The target is a halobacterial output domain-containing protein from Haladaptatus. Its site is largely helical, with nonpolar side chains bordered by acidic residues and loop positions.

Target sequence: MTSGDQFEPSTKTVNSLAIVEAVANREGVPALQLQPPLYEAVDPDALDTLLTTERSVSQSPITIQFEYAGYRIIVDSDDEFRIE

The binder is an antibody Fv with heavy (HC) and light (LC) chains, each numbered sequentially.

Starting design: VH: EVQLLESGPGLVKPSQTLSLTCTVSGGSVSNSYYLWSWIRQHPGKGLEWIGYIYSDGRTEYNPSLKSRVAMSVDTSKNQFSLTLSSVTAADTAVYYCARFHHIKQYFDIWGQGTLVTVSS VL: DIQMTQSPSSLSASVGDRVTIACRASQSIGSNLNWYQQKPGKAPKLLIYAASKLHSGVPSRFSGSGSGTDFTLTISSVRPEDFATYFCQQSYSASWTFGQGTKVDIK

Folding the sequences together gives this model.
Amino acid sequence: MTSGDQFEPSTKTVNSLAIVEAVANREGVPALQLQPPLYEAVDPDALDTLLTTERSVSQSPITIQFEYAGYRIIVDSDDEFRIE
Amino acid sequence: EVQLLESGPGLVKPSQTLSLTCTVSGGSVSNSYYLWSWIRQHPGKGLEWIGYIYSDGRTEYNPSLKSRVAMSVDTSKNQFSLTLSSVTAADTAVYYCARFHHIKQYFDIWGQGTLVTVSS
Amino acid sequence: DIQMTQSPSSLSASVGDRVTIACRASQSIGSNLNWYQQKPGKAPKLLIYAASKLHSGVPSRFSGSGSGTDFTLTISSVRPEDFATYFCQQSYSASWTFGQGTKVDIK
């Protein structure tokens, strides 16, 4: 039994919450202590709406990039994001 | 539509434990976008944040109350609860439960509030 | 804790007046400032978040401005239903703290 079978890597929904939590983990702080907050970089509602639409339709890749808390966030339409 | 409703005794004797429950309807306490909070308002005064709880049971409390406060969540009943131990007259207040948006960092839905009086 | 100080503590206004309420933070909080309205016997309602963003369903006569330490809530033309107490709240750092409130009464 591999970890993938028993503990499937979470198919985490790519959304504003997942991005904030990932950046907070990199910073080693609780998400609510992370500065600046996400809404200073992007509109979280608009981001979540766009990402939900992309996941639902499974269309051609669209890449979203923005700066947040000193990181470059790269969100692909294939339901993944990277922190650089 | 999400609604929150406080329940519990309205009168508590000094040195006893105040115990309140918030019932969530029209939504789920397990929604990870939200934290579940208690806030109180002393008579004729401002608002004081007591703490919040995640659906997985993690908590953060106001440091001024931390030694006397405990919160819990019961996902099967869609409820979260507050206890405040060793109460005095200074704990007399209207107690609100409220939903806190994790990303936008605001309290967007509040219960109607319940007055708790600490008196002998 | 970050202290939030509102001014004035109360004011009187007539229907149609422009009302401004100030809130000052004891340290810079960026734009992490919310405004709530509370009517007697009722729970607070969210009006403004992130200093200037209108919450869903809030009338456009409400607006917020400011950043850093100094913030303002404005009601461009007061209506009868706007006579209430208004609270600011910092959302920068737990423990979340509120201003003392500003009561807006009918003149």

All structures and outcomes here are computed, not measured. Each design is compared with the reference, the best design so far, which is initially the starting one.

## Design 1

What does LC Ser95Val, in CDR-L3, do?

Result: The score is about level. Neither side chain keeps a steady contact with the target, and the swap is dropped.

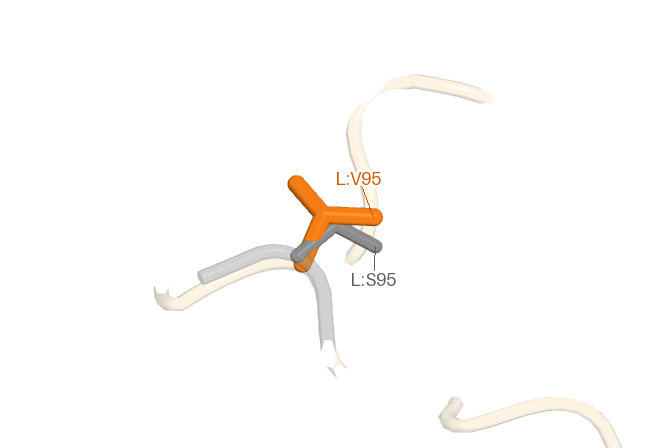
LC Ser95Val, with no target residue near enough to draw; close-ups show old side chains in gray, new ones in orange and target residues in blue. Dashes in these pictures mark polar contacts in a single prediction; the description keeps to bonds found in a majority of the models.

## Design 2

How do HC Tyr52Ala (CDR-H2) and LC Ala50Leu (CDR-L2) fare together?

Result: The pair scores below the reference and is dropped. HC Ala52 loses tyrosine's contact with target Leu32, while LC Leu50 still meets target Tyr39. Hydrogen bonds from LC Asn32 to target Tyr39 and from the LC Tyr92 backbone to target Gln35 disappear, though other contacts form. Neither swap can be blamed alone.

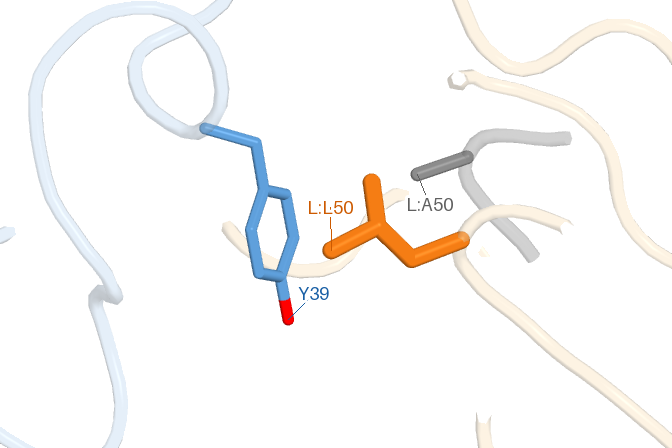
LC Ala50Leu beside target Tyr39.

## Design 3

What follows from HC Ile103Tyr, in CDR-H3?

Result: This design is predicted to bind far more weakly and is discarded. Isoleucine nestles among target Leu17, Val20, Leu38 and Pro44. With tyrosine, the complex cannot be modelled reliably, perhaps because the ring is too large for this pocket.

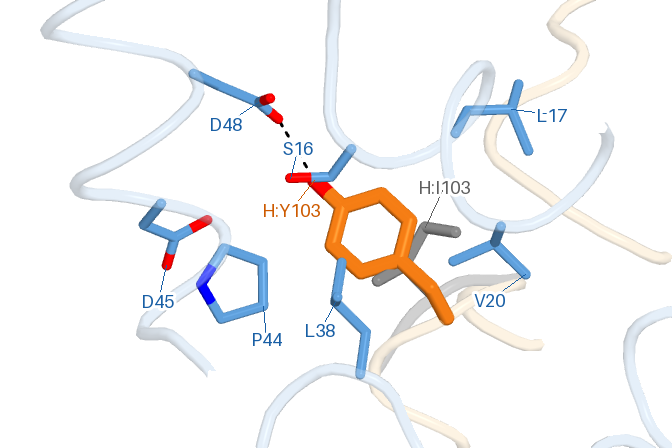
HC Ile103Tyr with target Ser16, Leu17, Val20, Leu38, Pro44, Asp45 and Asp48.

## Design 4

What is the effect of HC His102Ile, in CDR-H3?

Result: The swap is expected to enhance affinity, and this design becomes the reference. Histidine rests against target Leu17 and Leu32, whereas isoleucine only grazes them, so contacts do not explain the gain. A nonpolar side chain may simply suit these leucines better.

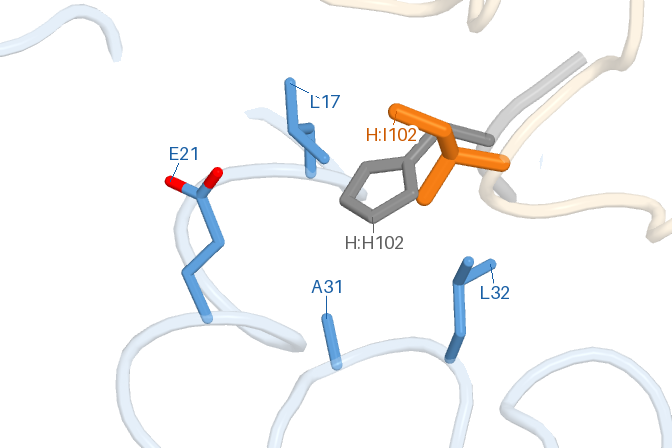
HC His102Ile with target Leu17, Glu21, Ala31 and Leu32.

## Design 5

How does LC Asn32Ile (CDR-L1) perform with LC Ser91Trp (CDR-L3)?

Result: The score hardly moves, so neither swap is kept. LC Ile32 trades asparagine's hydrogen bonds to target Gln35 and Tyr39 for packing against Gln35. LC Trp91, like serine, only brushes target Tyr39. HC Gln105 gains a hydrogen bond to that tyrosine, possibly offsetting the losses.

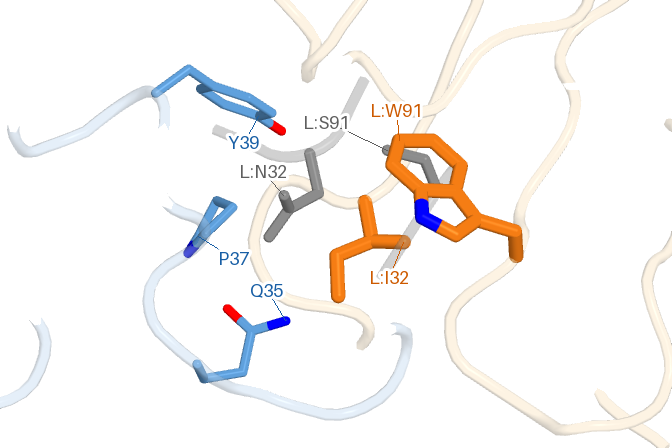
LC Asn32Ile and Ser91Trp with target Gln35, Pro37 and Tyr39.

## Design 6

What happens with HC Ile102Asn, in CDR-H3?

Result: Asparagine is inferior by the score, and isoleucine stays. Both touch target Leu17 and Leu32 lightly, and the hydrogen bond from HC Tyr33 to target Ser16 is lost. With histidine also trailing isoleucine, this position seems to prefer a nonpolar residue.

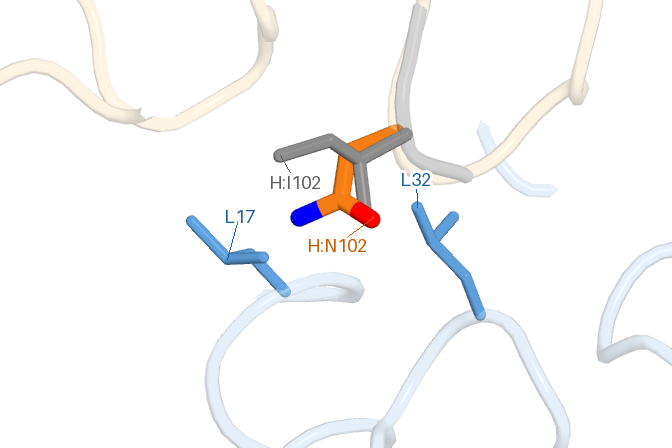
HC Ile102Asn with target Leu17 and Leu32.

## Design 7

How does LC Ala50Lys, in CDR-L2, compare?

Result: It is computed to be strongly unfavorable and is dropped. Alanine sits against target Tyr39. Lysine keeps that contact, hydrogen-bonds to the Tyr39 backbone and reaches target Glu40, while HC Tyr33 loses its bond to target Ser16. These contacts do not readily explain so large a drop; a long, charged side chain may be costly to accommodate here.

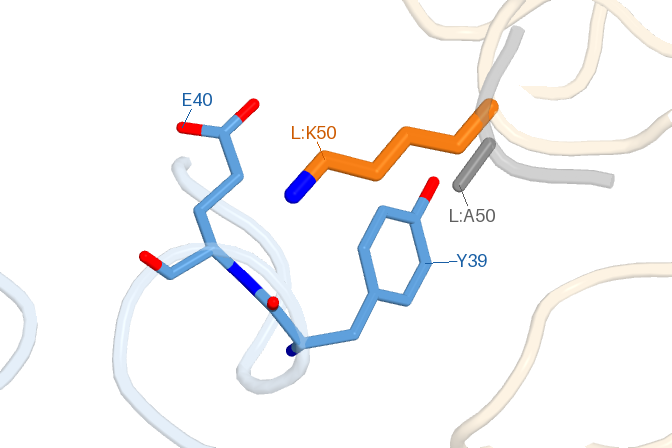
LC Ala50Lys with target Tyr39 and Glu40.

## Design 8

What comes of HC Ser32Ile, in CDR-H1?

Result: It scores about the same as the reference, so serine remains. Isoleucine turns a glancing contact with target Leu17 into fuller packing, without predicted benefit.

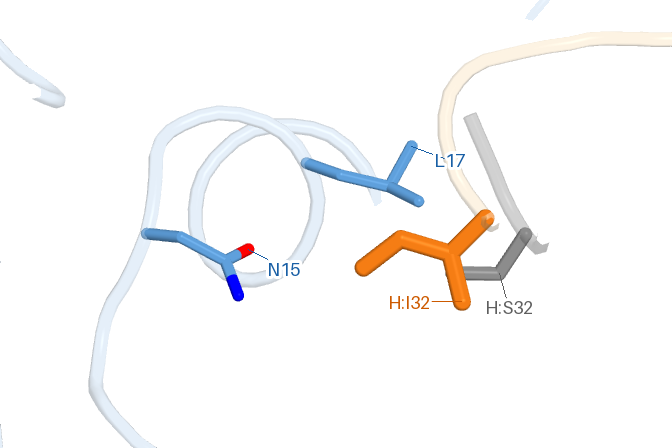
HC Ser32Ile with target Asn15 and Leu17.

## Design 9

Where does HC Tyr52Val, in CDR-H2, stand?

Result: Predicted affinity is essentially unchanged, and tyrosine stays. Valine only skims target Leu32, which the ring lies against, and the bond from HC Tyr33 to target Ser16 goes. Neither contact appears essential.

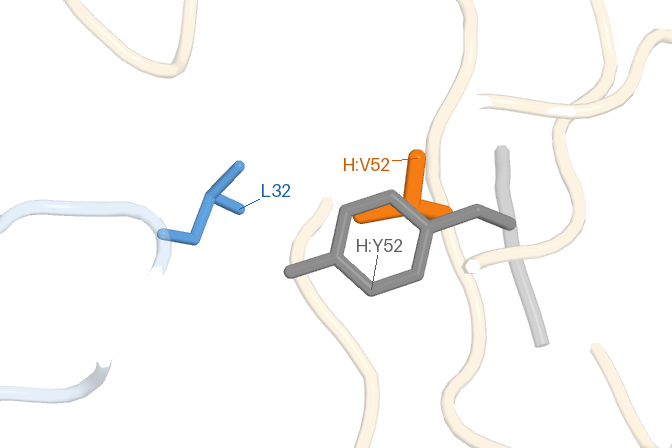
HC Tyr52Val beside target Leu32.

## Design 10

What does HC Lys104Ile, in CDR-H3, do?

Result: The swap is expected to reduce affinity and is not kept. Lysine's salt bridge with target Asp45 gives way to isoleucine packing against target Tyr39, and HC Gln105 gains a hydrogen bond to the backbone of target Leu32. The charge pair is apparently worth more than these replacements.

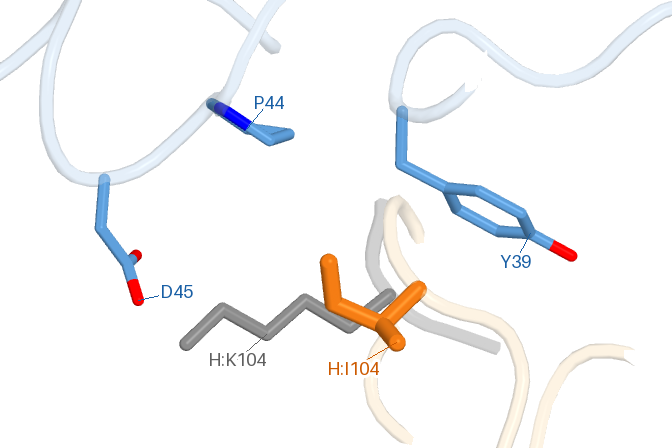
HC Lys104Ile with target Tyr39, Pro44 and Asp45.

## Design 11

How do HC Lys104Val and HC Gln105Val, both in CDR-H3, fare?

Result: This design scores far below the reference and is discarded. HC Val104 meets target Tyr39 in place of the Asp45 salt bridge, and HC Val105 loses glutamine's contact with Tyr39. LC Trp96 also leaves target Leu32, and HC Tyr33 loses its bond to target Ser16. The missing charge probably contributes, but the swaps' shares cannot be separated.

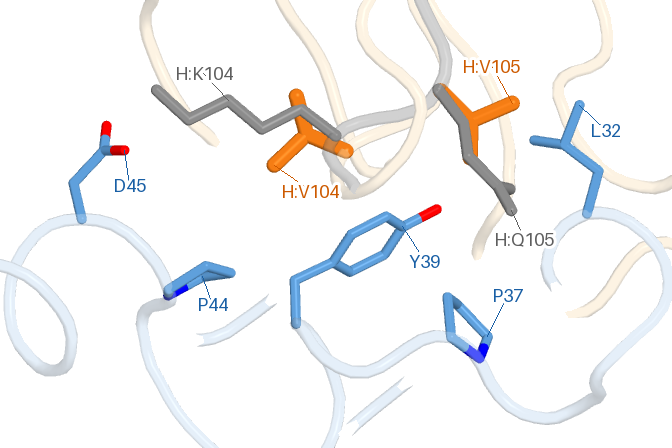
HC Lys104Val and Gln105Val with target Leu32, Pro37, Tyr39, Pro44 and Asp45.

## Design 12

What is the effect of HC Ile103Val, in CDR-H3?

Result: Valine is predicted to bind more tightly, giving a new reference. It retains isoleucine's contacts with target Ser16, Leu17, Val20 and Pro44 and adds Leu38, which isoleucine misses in the preceding reference. HC Ile102 also settles against target Leu17. The smaller side chain may let the loop seat better, consistent with the outcome for bulky tyrosine.

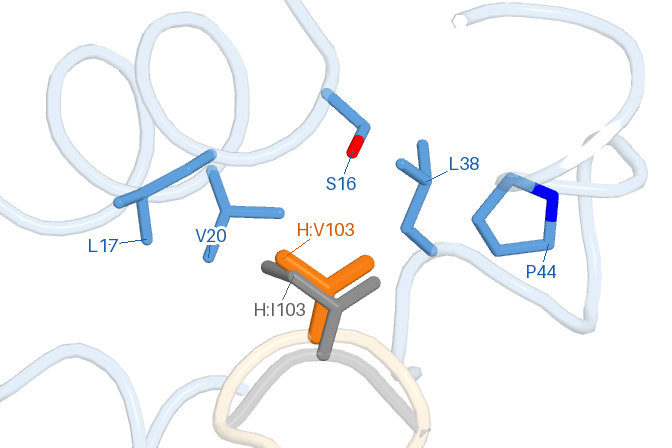
HC Ile103Val with target Ser16, Leu17, Val20, Leu38 and Pro44.

## Design 13

What follows from HC Leu35Val (CDR-H1) with LC Asn32Gln (CDR-L1)?

Result: The pair is superior by the score, and both swaps enter the reference. HC Val35 contacts target Leu32 as leucine does. LC Gln32 keeps the hydrogen bond to target Gln35 and the contact with Pro37, but gives up the bond to Tyr39. The contacts leave the gain unexplained, and neither swap can take sole credit.

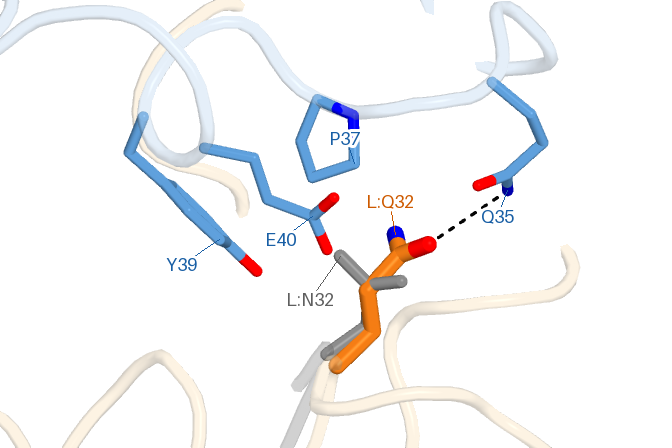
LC Asn32Gln with target Gln35, Pro37, Tyr39 and Glu40.

## Design 14

How does LC Lys53Phe, in CDR-L2, compare?

Result: It is computed to be neutral and is left out. Lysine is only marginally in contact with target Tyr39, and phenylalanine finds no lasting partner.

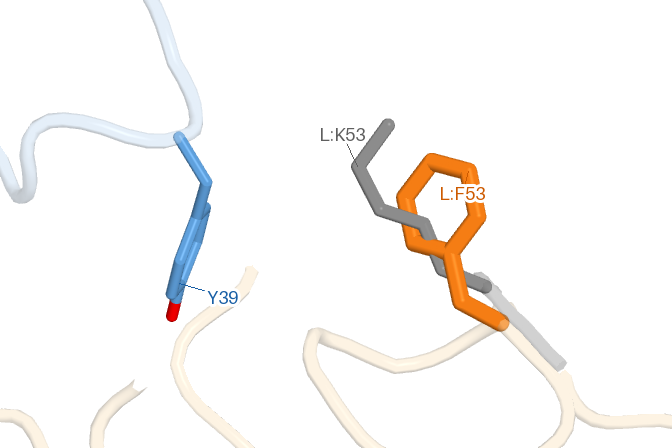
LC Lys53Phe near target Tyr39.

## Design 15

What happens with HC Ser32Ala and HC Tyr33Phe, both in CDR-H1?

Result: The design roughly ties with the reference, which stands. HC Ala32 grazes target Leu17 as serine does. Lacking a hydroxyl, HC Phe33 loses the hydrogen bond to target Asp48, but stays against Leu17 and adds Asn15. That bond seems dispensable in this pairing.

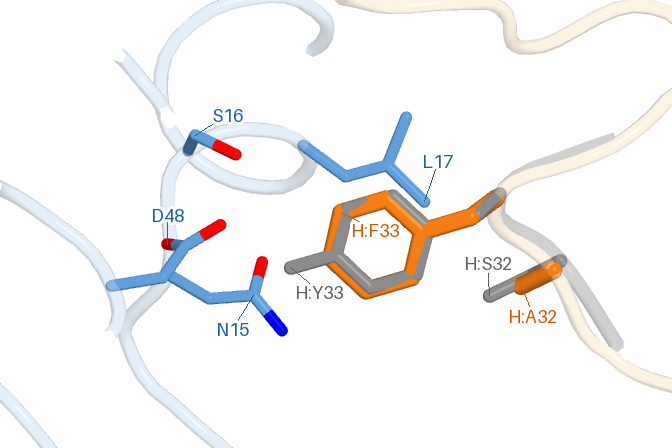
HC Ser32Ala and Tyr33Phe with target Asn15, Ser16, Leu17 and Asp48.

## Design 16

What comes of HC Tyr52Ile, in CDR-H2?

Result: No clear change in affinity is predicted, and tyrosine is retained. Isoleucine has a lighter hold on target Leu32, while LC Ser31 gains a hydrogen bond to target Glu40. As with valine, a branched nonpolar residue is tolerated.

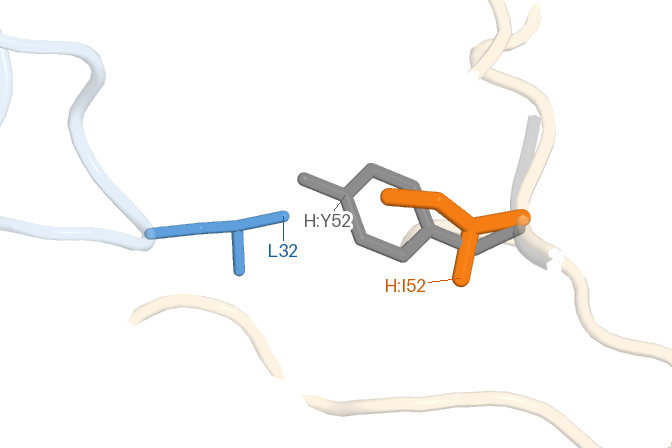
HC Tyr52Ile beside target Leu32.

## The final design

Design 13 is the best overall, carrying HC Leu35Val, His102Ile and Ile103Val and LC Asn32Gln. It scores far above the start, and its interface is modelled with confidence.

Final design: VH: EVQLLESGPGLVKPSQTLSLTCTVSGGSVSNSYYVWSWIRQHPGKGLEWIGYIYSDGRTEYNPSLKSRVAMSVDTSKNQFSLTLSSVTAADTAVYYCARFHIVKQYFDIWGQGTLVTVSS VL: DIQMTQSPSSLSASVGDRVTIACRASQSIGSQLNWYQQKPGKAPKLLIYAASKLHSGVPSRFSGSGSGTDFTLTISSVRPEDFATYFCQQSYSASWTFGQGTKVDIK

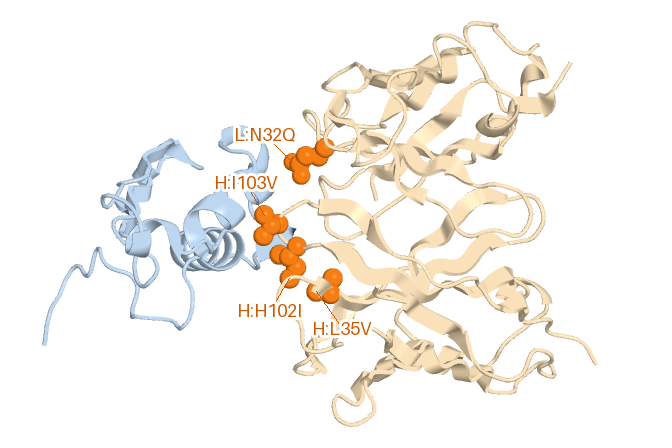
The final complex, with the target in pale blue, the binder in pale orange and side chains that differ from the start as orange spheres.

## What this target wants

The predictions favor an interface centered on CDR-H3: nonpolar isoleucine at HC 102 beside target Leu17 and Leu32, compact valine at HC 103 in the pocket lined by target Leu17, Val20, Leu38 and Pro44, and positively charged lysine at HC 104 opposite target Asp45.

Around this core, HC Val35, Tyr52 and Phe100 and LC Trp96 surround target Leu32, and the HC Tyr33 ring covers Leu17. LC Gln32 and the LC Tyr92 backbone hydrogen-bond to target Gln35, while HC Gln105 and the small LC Ala50 meet target Tyr39.

The predictions disfavor polar residues at HC 102, a bulky ring at HC 103, nonpolar replacements for HC Lys104 and lysine at LC 50. The swaps tried singly at HC 32 and 52 and LC 53 and 95 make little computed difference.